Editing a nanobody against sigma-70 region 2

The target was sigma-70 region 2 from Cyanophyceae: MNTPVKQNVKLETLKLFQEYEKNPKTRLRNKILELNFGLVRREAHHWVHQCPESYEDLVQVGSLGLIRAIERFSIGKGHAFSSFAIPYIRGEIQHYLREKNIQFVFPDAG

The starting nanobody, numbered sequentially rather than by an antibody scheme, was: QVQLQESGGGLVQPGGSLRLSCAASGTDYSLFFMGWYRQAPGKERELVASILGGSIISYAESVEGRFTISRDNVKNTLYLQMNSLKPEDTAMYYCRDYVYDSWGQGTQVTVSS

All structures and binding changes here were predicted by a model, not measured.

The first step was F33T+D101E, and the predicted outcome was a loss. In the parent, Phe33 in CDR1 lay against the target's Glu34 and Phe37, and Asp101 in CDR3 against its Arg41. Threonine removed a ring and glutamate lengthened an acid, but the variant could not be placed reliably, and neither edit could be blamed alone.

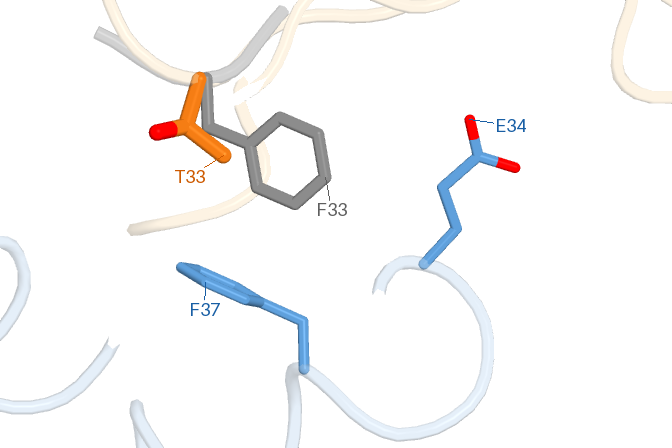
F33T near target Glu34 and Phe37, overlaid on the parent's pose, with the old side chain gray, the new one orange and target residues blue. These views use one predicted model apiece and draw its polar contacts as dashes; some don't hold up in repeat predictions, and the text doesn't count them.

Applied to the same parent, Y100P disfavored predicted binding. Tyr100 in CDR3 had rested on the target's Tyr55 and Glu56, hydrogen bonding to the latter. Proline lacks the aromatic ring and hydroxyl and constrains the backbone, which may be why no dependable pose emerged.

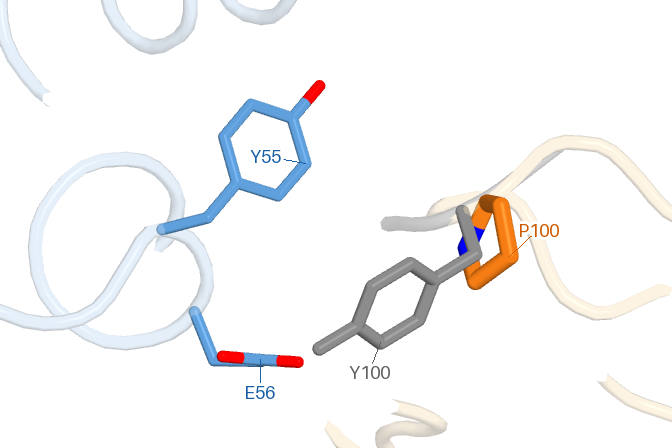
Y100P with target Tyr55 and Glu56.

With S58Y, modelled binding went down. Ser58 in CDR2 had sat against the target's Asn30. A bulky ring may not have fitted there, though the variant's placement was too uncertain to tell.

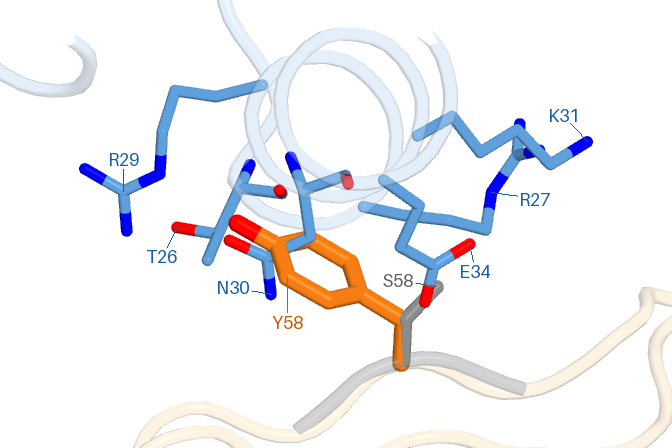
S58Y on the parent's pose, near target Arg27, Asn30 and Glu34.

The I56S variant was predicted to be impaired. Ile56 in CDR2 had only grazed the target's Asn30 and Ile67, yet serine left the model without a settled pose. The larger, nonpolar side chain may have helped shape the loop.

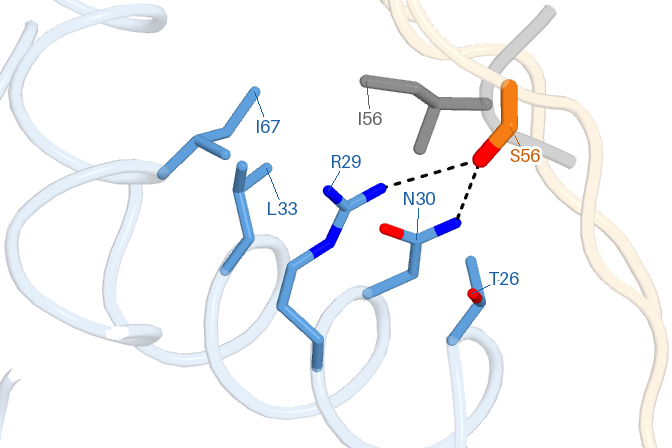
I56S near target Asn30, Leu33 and Ile67.

As a result of S58Y+Y98F, computed affinity decreased, again with no trustworthy pose. Tyr98 in CDR3 had packed against the target's Phe37 and hydrogen bonded through the backbone to Arg41, both possible for phenylalanine in principle. Since S58Y had already lost alone, this step said little about Y98F.

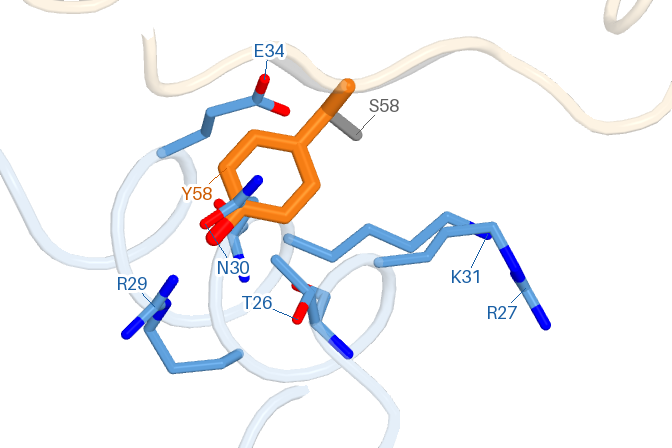
S58Y from the paired edit, on the parent's pose near target Arg27, Asn30 and Glu34.

D101G was expected to leave the nanobody binding less tightly. Glycine removed the acidic side chain that had leaned on the target's Arg41. The pose was uncertain, but that acid plausibly helped offset the nearby positive charge of the binder's own Arg96.

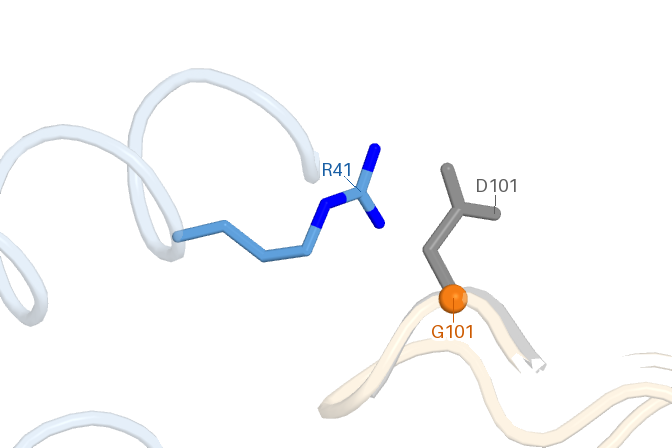
D101G on the parent's pose, beside target Arg41.

For F33G, the predicted outcome was a loss. Glycine left no side chain to cover the target's Glu34 and Phe37, and no convincing complex formed in the model, suggesting that the ring mattered.

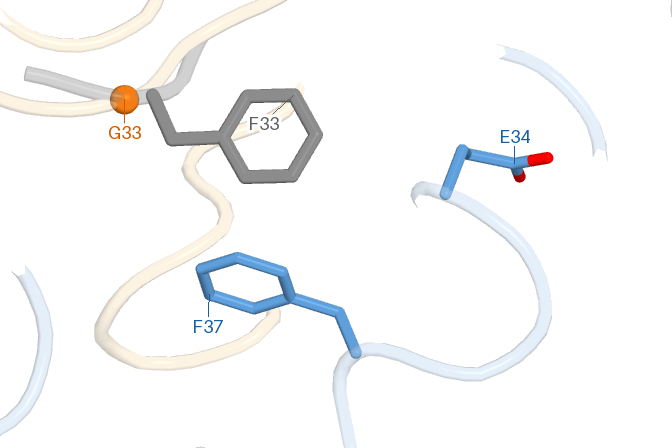
F33G with target Glu34 and Phe37.

L31I strongly favored predicted binding, and the variant became the parent. Neither leucine nor isoleucine at this CDR1 position touched the target consistently, and framework Leu47 lost its contact with the target's Glu34. The contacts did not explain the gain. Isoleucine branches closer to the backbone and perhaps steadied the loop carrying Phe32 and Phe33.

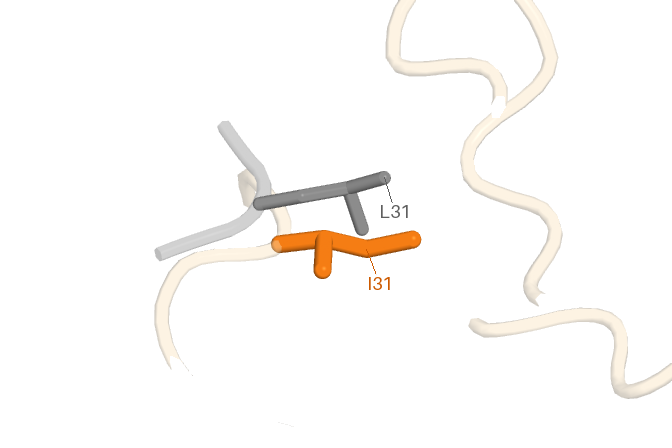
L31I, with no target residue close enough to draw.

With F33Y, modelled binding went up, and the edit was carried forward alongside L31I. Tyrosine kept the packing against the target's Phe37 but not against Glu34. Its hydroxyl may have suited a partly polar surface, although no hydrogen bond from it appeared to account for the improvement.

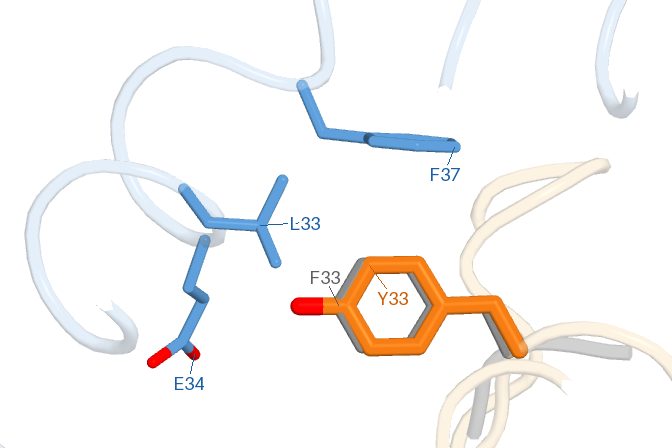
F33Y with target Leu33, Glu34 and Phe37.

The Y33M variant was badly impaired in the prediction. Methionine made no lasting contact where tyrosine had met the target's Phe37. The nanobody shifted, losing the hydrogen bond from Ser58 to target Asn30 and the packing of Tyr100 on target Glu56. A flexible hydrophobic chain was apparently no substitute for a flat ring.

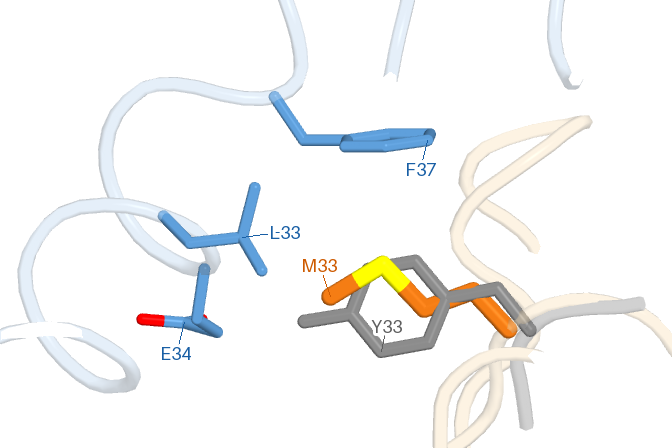
Y33M with target Leu33, Glu34 and Phe37.

As a result of I56L+Y100N, computed affinity decreased sharply. The binder's Ile56 had brushed target Arg29, Asn30, Leu33 and Ile67, while leucine reached only Ile67. Asn100 merely skimmed target Tyr55 and Glu56, without the tyrosine's packing or hydrogen bond. The pose moved, and Phe32 came off target Ser63. Either edit could have been responsible.

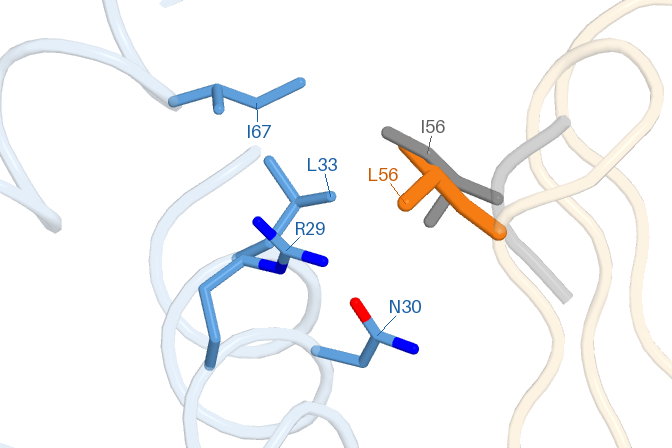
I56L with target Arg29, Asn30, Leu33 and Ile67.

D28L was expected to leave the nanobody binding far less tightly. Asp28 in CDR1 had made only glancing contact with the target's Glu56, and leucine made no steady contact in a shifted pose. So small a contact hardly explained the drop, but a greasy side chain may have disturbed the loop.

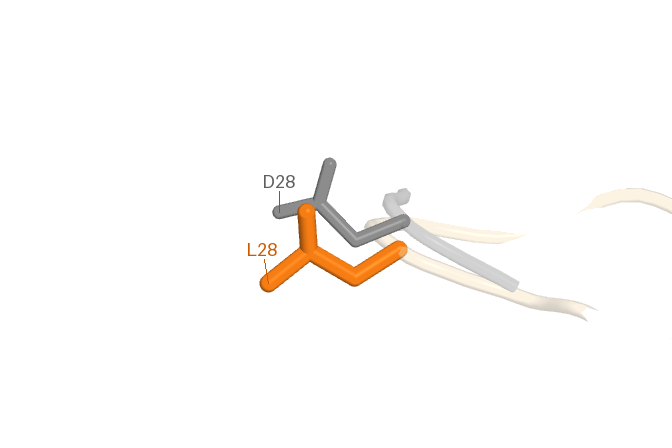
D28L, with the parent laid onto the variant's pose and no target residue near enough to draw.

The predicted outcome for Y59N was a large loss. Tyr59 in CDR2 had lightly touched the target's Arg27, and asparagine lost that touch. As the pose changed, the Ser58 hydrogen bond to target Asn30 and the Arg96 salt bridge to target Glu34 also went. The tyrosine may have supported the binder's own structure.

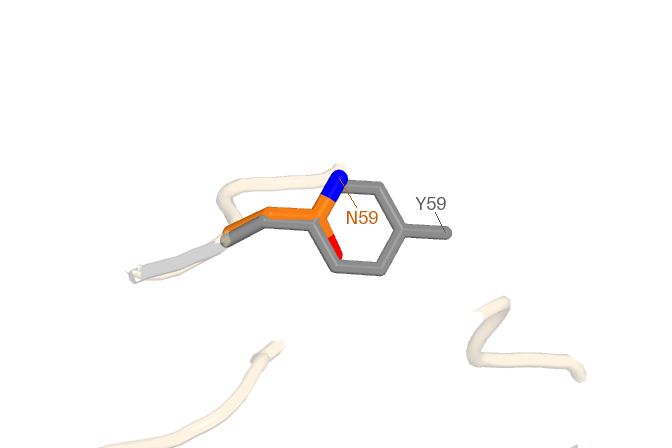
Y59N, with the parent laid onto the variant's pose and no target residue in drawing range.

Applied to the parent, Y33N strongly disfavored predicted binding, and the complex could not be modelled with confidence. Asparagine offered polarity without a ring to lay against the target's Phe37. Together with glycine and methionine, it pointed to a need for an aromatic residue.

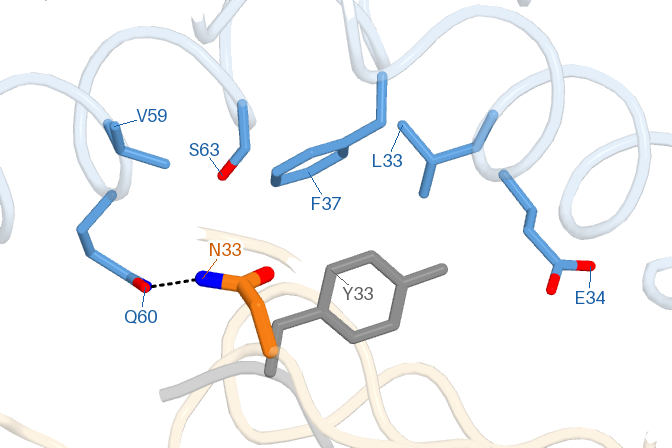
Y33N near target Leu33, Glu34, Phe37 and Gln60.

With D28K, modelled binding stayed about level, and the parent was retained. Lysine made no steady target contact, and the Ser58 hydrogen bond to target Asn30 vanished at no evident cost. Since reversing the charge was tolerated and leucine was not, binder position 28 seemed to want a hydrophilic residue rather than a particular charge.

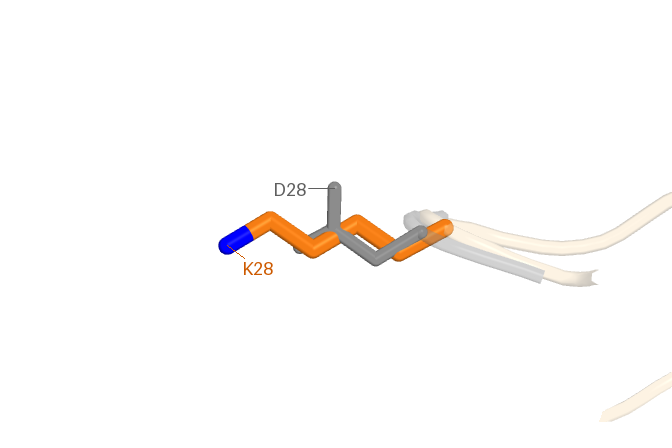
D28K, with no target residue close enough to show.

The F32M variant was predicted to be severely impaired. Phe32 in CDR1 had lain across the target's Gln60 and Ser63. Methionine touched target Val59 and Gln60 instead, and the binder's Leu52 lost its packing on target Leu33. A rigid ring probably seated the binder on this helix better than a flexible chain.

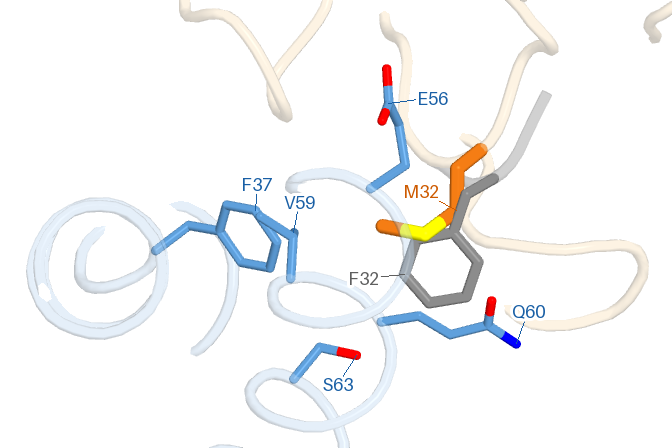
F32M with target Val59, Gln60 and Ser63.

As a result of I56T+Y59Q, computed affinity fell steeply, leaving no reliable pose. Both CDR2 residues had touched the target only lightly, Ile56 around Asn30 and Ile67, and Tyr59 at Arg27. The effects could not be separated, though smaller polar residues had already lost at each position alone.

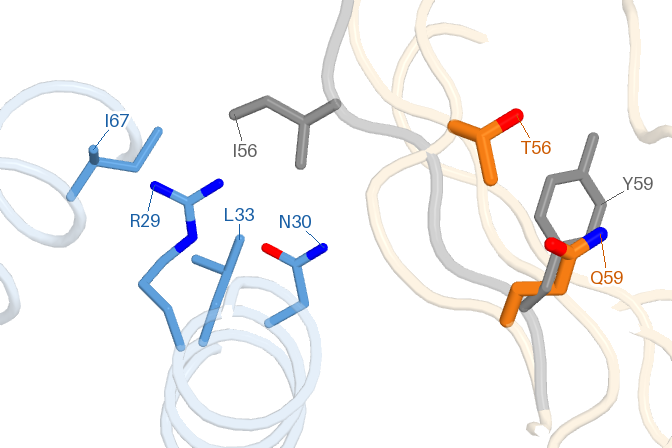
I56T+Y59Q on the parent's pose, with target Arg29, Asn30, Leu33 and Ile67.

S30R+V99T was expected to leave the nanobody binding more tightly, and both edits were kept. Ser30 in CDR1 had scarcely reached the target's Glu56, whereas arginine formed salt bridges with Glu56 and Asp57 and a backbone hydrogen bond to Glu56. In CDR3, Thr99, similar in shape to valine, preserved the backbone hydrogen bond to target Tyr55 and the packing on Tyr55 and Val59, and added Glu56. Phe32 also gained contact with target Val59. Both a positive charge and a hydroxyl plausibly suited this acidic patch, but neither edit was tried alone.

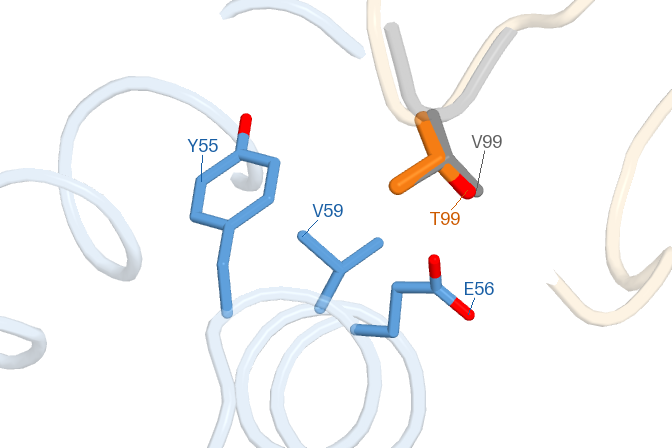
V99T with target Tyr55, Glu56 and Val59.

The best design combined S30R+L31I+F33Y+V99T, with a confidently modelled interface and far better predicted binding than the start: QVQLQESGGGLVQPGGSLRLSCAASGTDYRIFYMGWYRQAPGKERELVASILGGSIISYAESVEGRFTISRDNVKNTLYLQMNSLKPEDTAMYYCRDYTYDSWGQGTQVTVSS

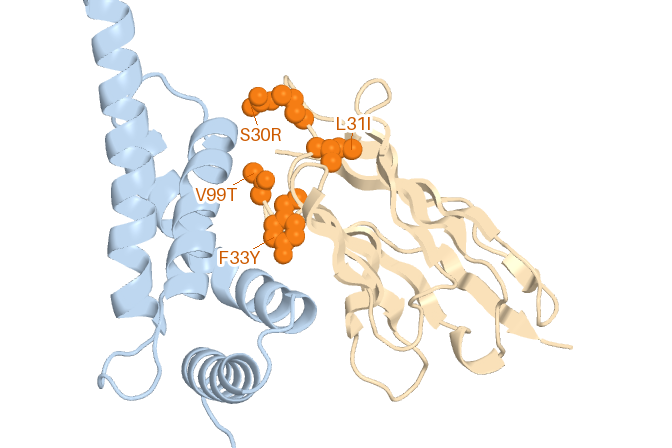
The final complex, with the target pale blue, the binder pale orange and the side chains changed from the start as orange spheres.

The predictions favored a binder that laid aromatic rings on this target's helices: Phe32 on target Val59, Gln60 and Ser63, Tyr33 and Tyr98 on target Phe37, and Tyr100 on target Tyr55 and Glu56. Complementary charges surrounded them. Binder Arg30 met target Glu56 and Asp57, Arg96 met Glu34, Asp101 met Arg41, and framework Glu64 met Arg27. The binder's Thr99 fitted against the acidic patch, though its benefit was seen only together with Arg30.

Binder positions with little direct contact mattered too. The predictions preferred isoleucine to leucine at 31, a charged residue at 28, and keeping Ile56 and Tyr59. They argued against nonaromatic replacements at 32, 33 and 100, tyrosine at 58, leucine at 28, smaller polar residues at 56 and 59, and removing the acid at 101.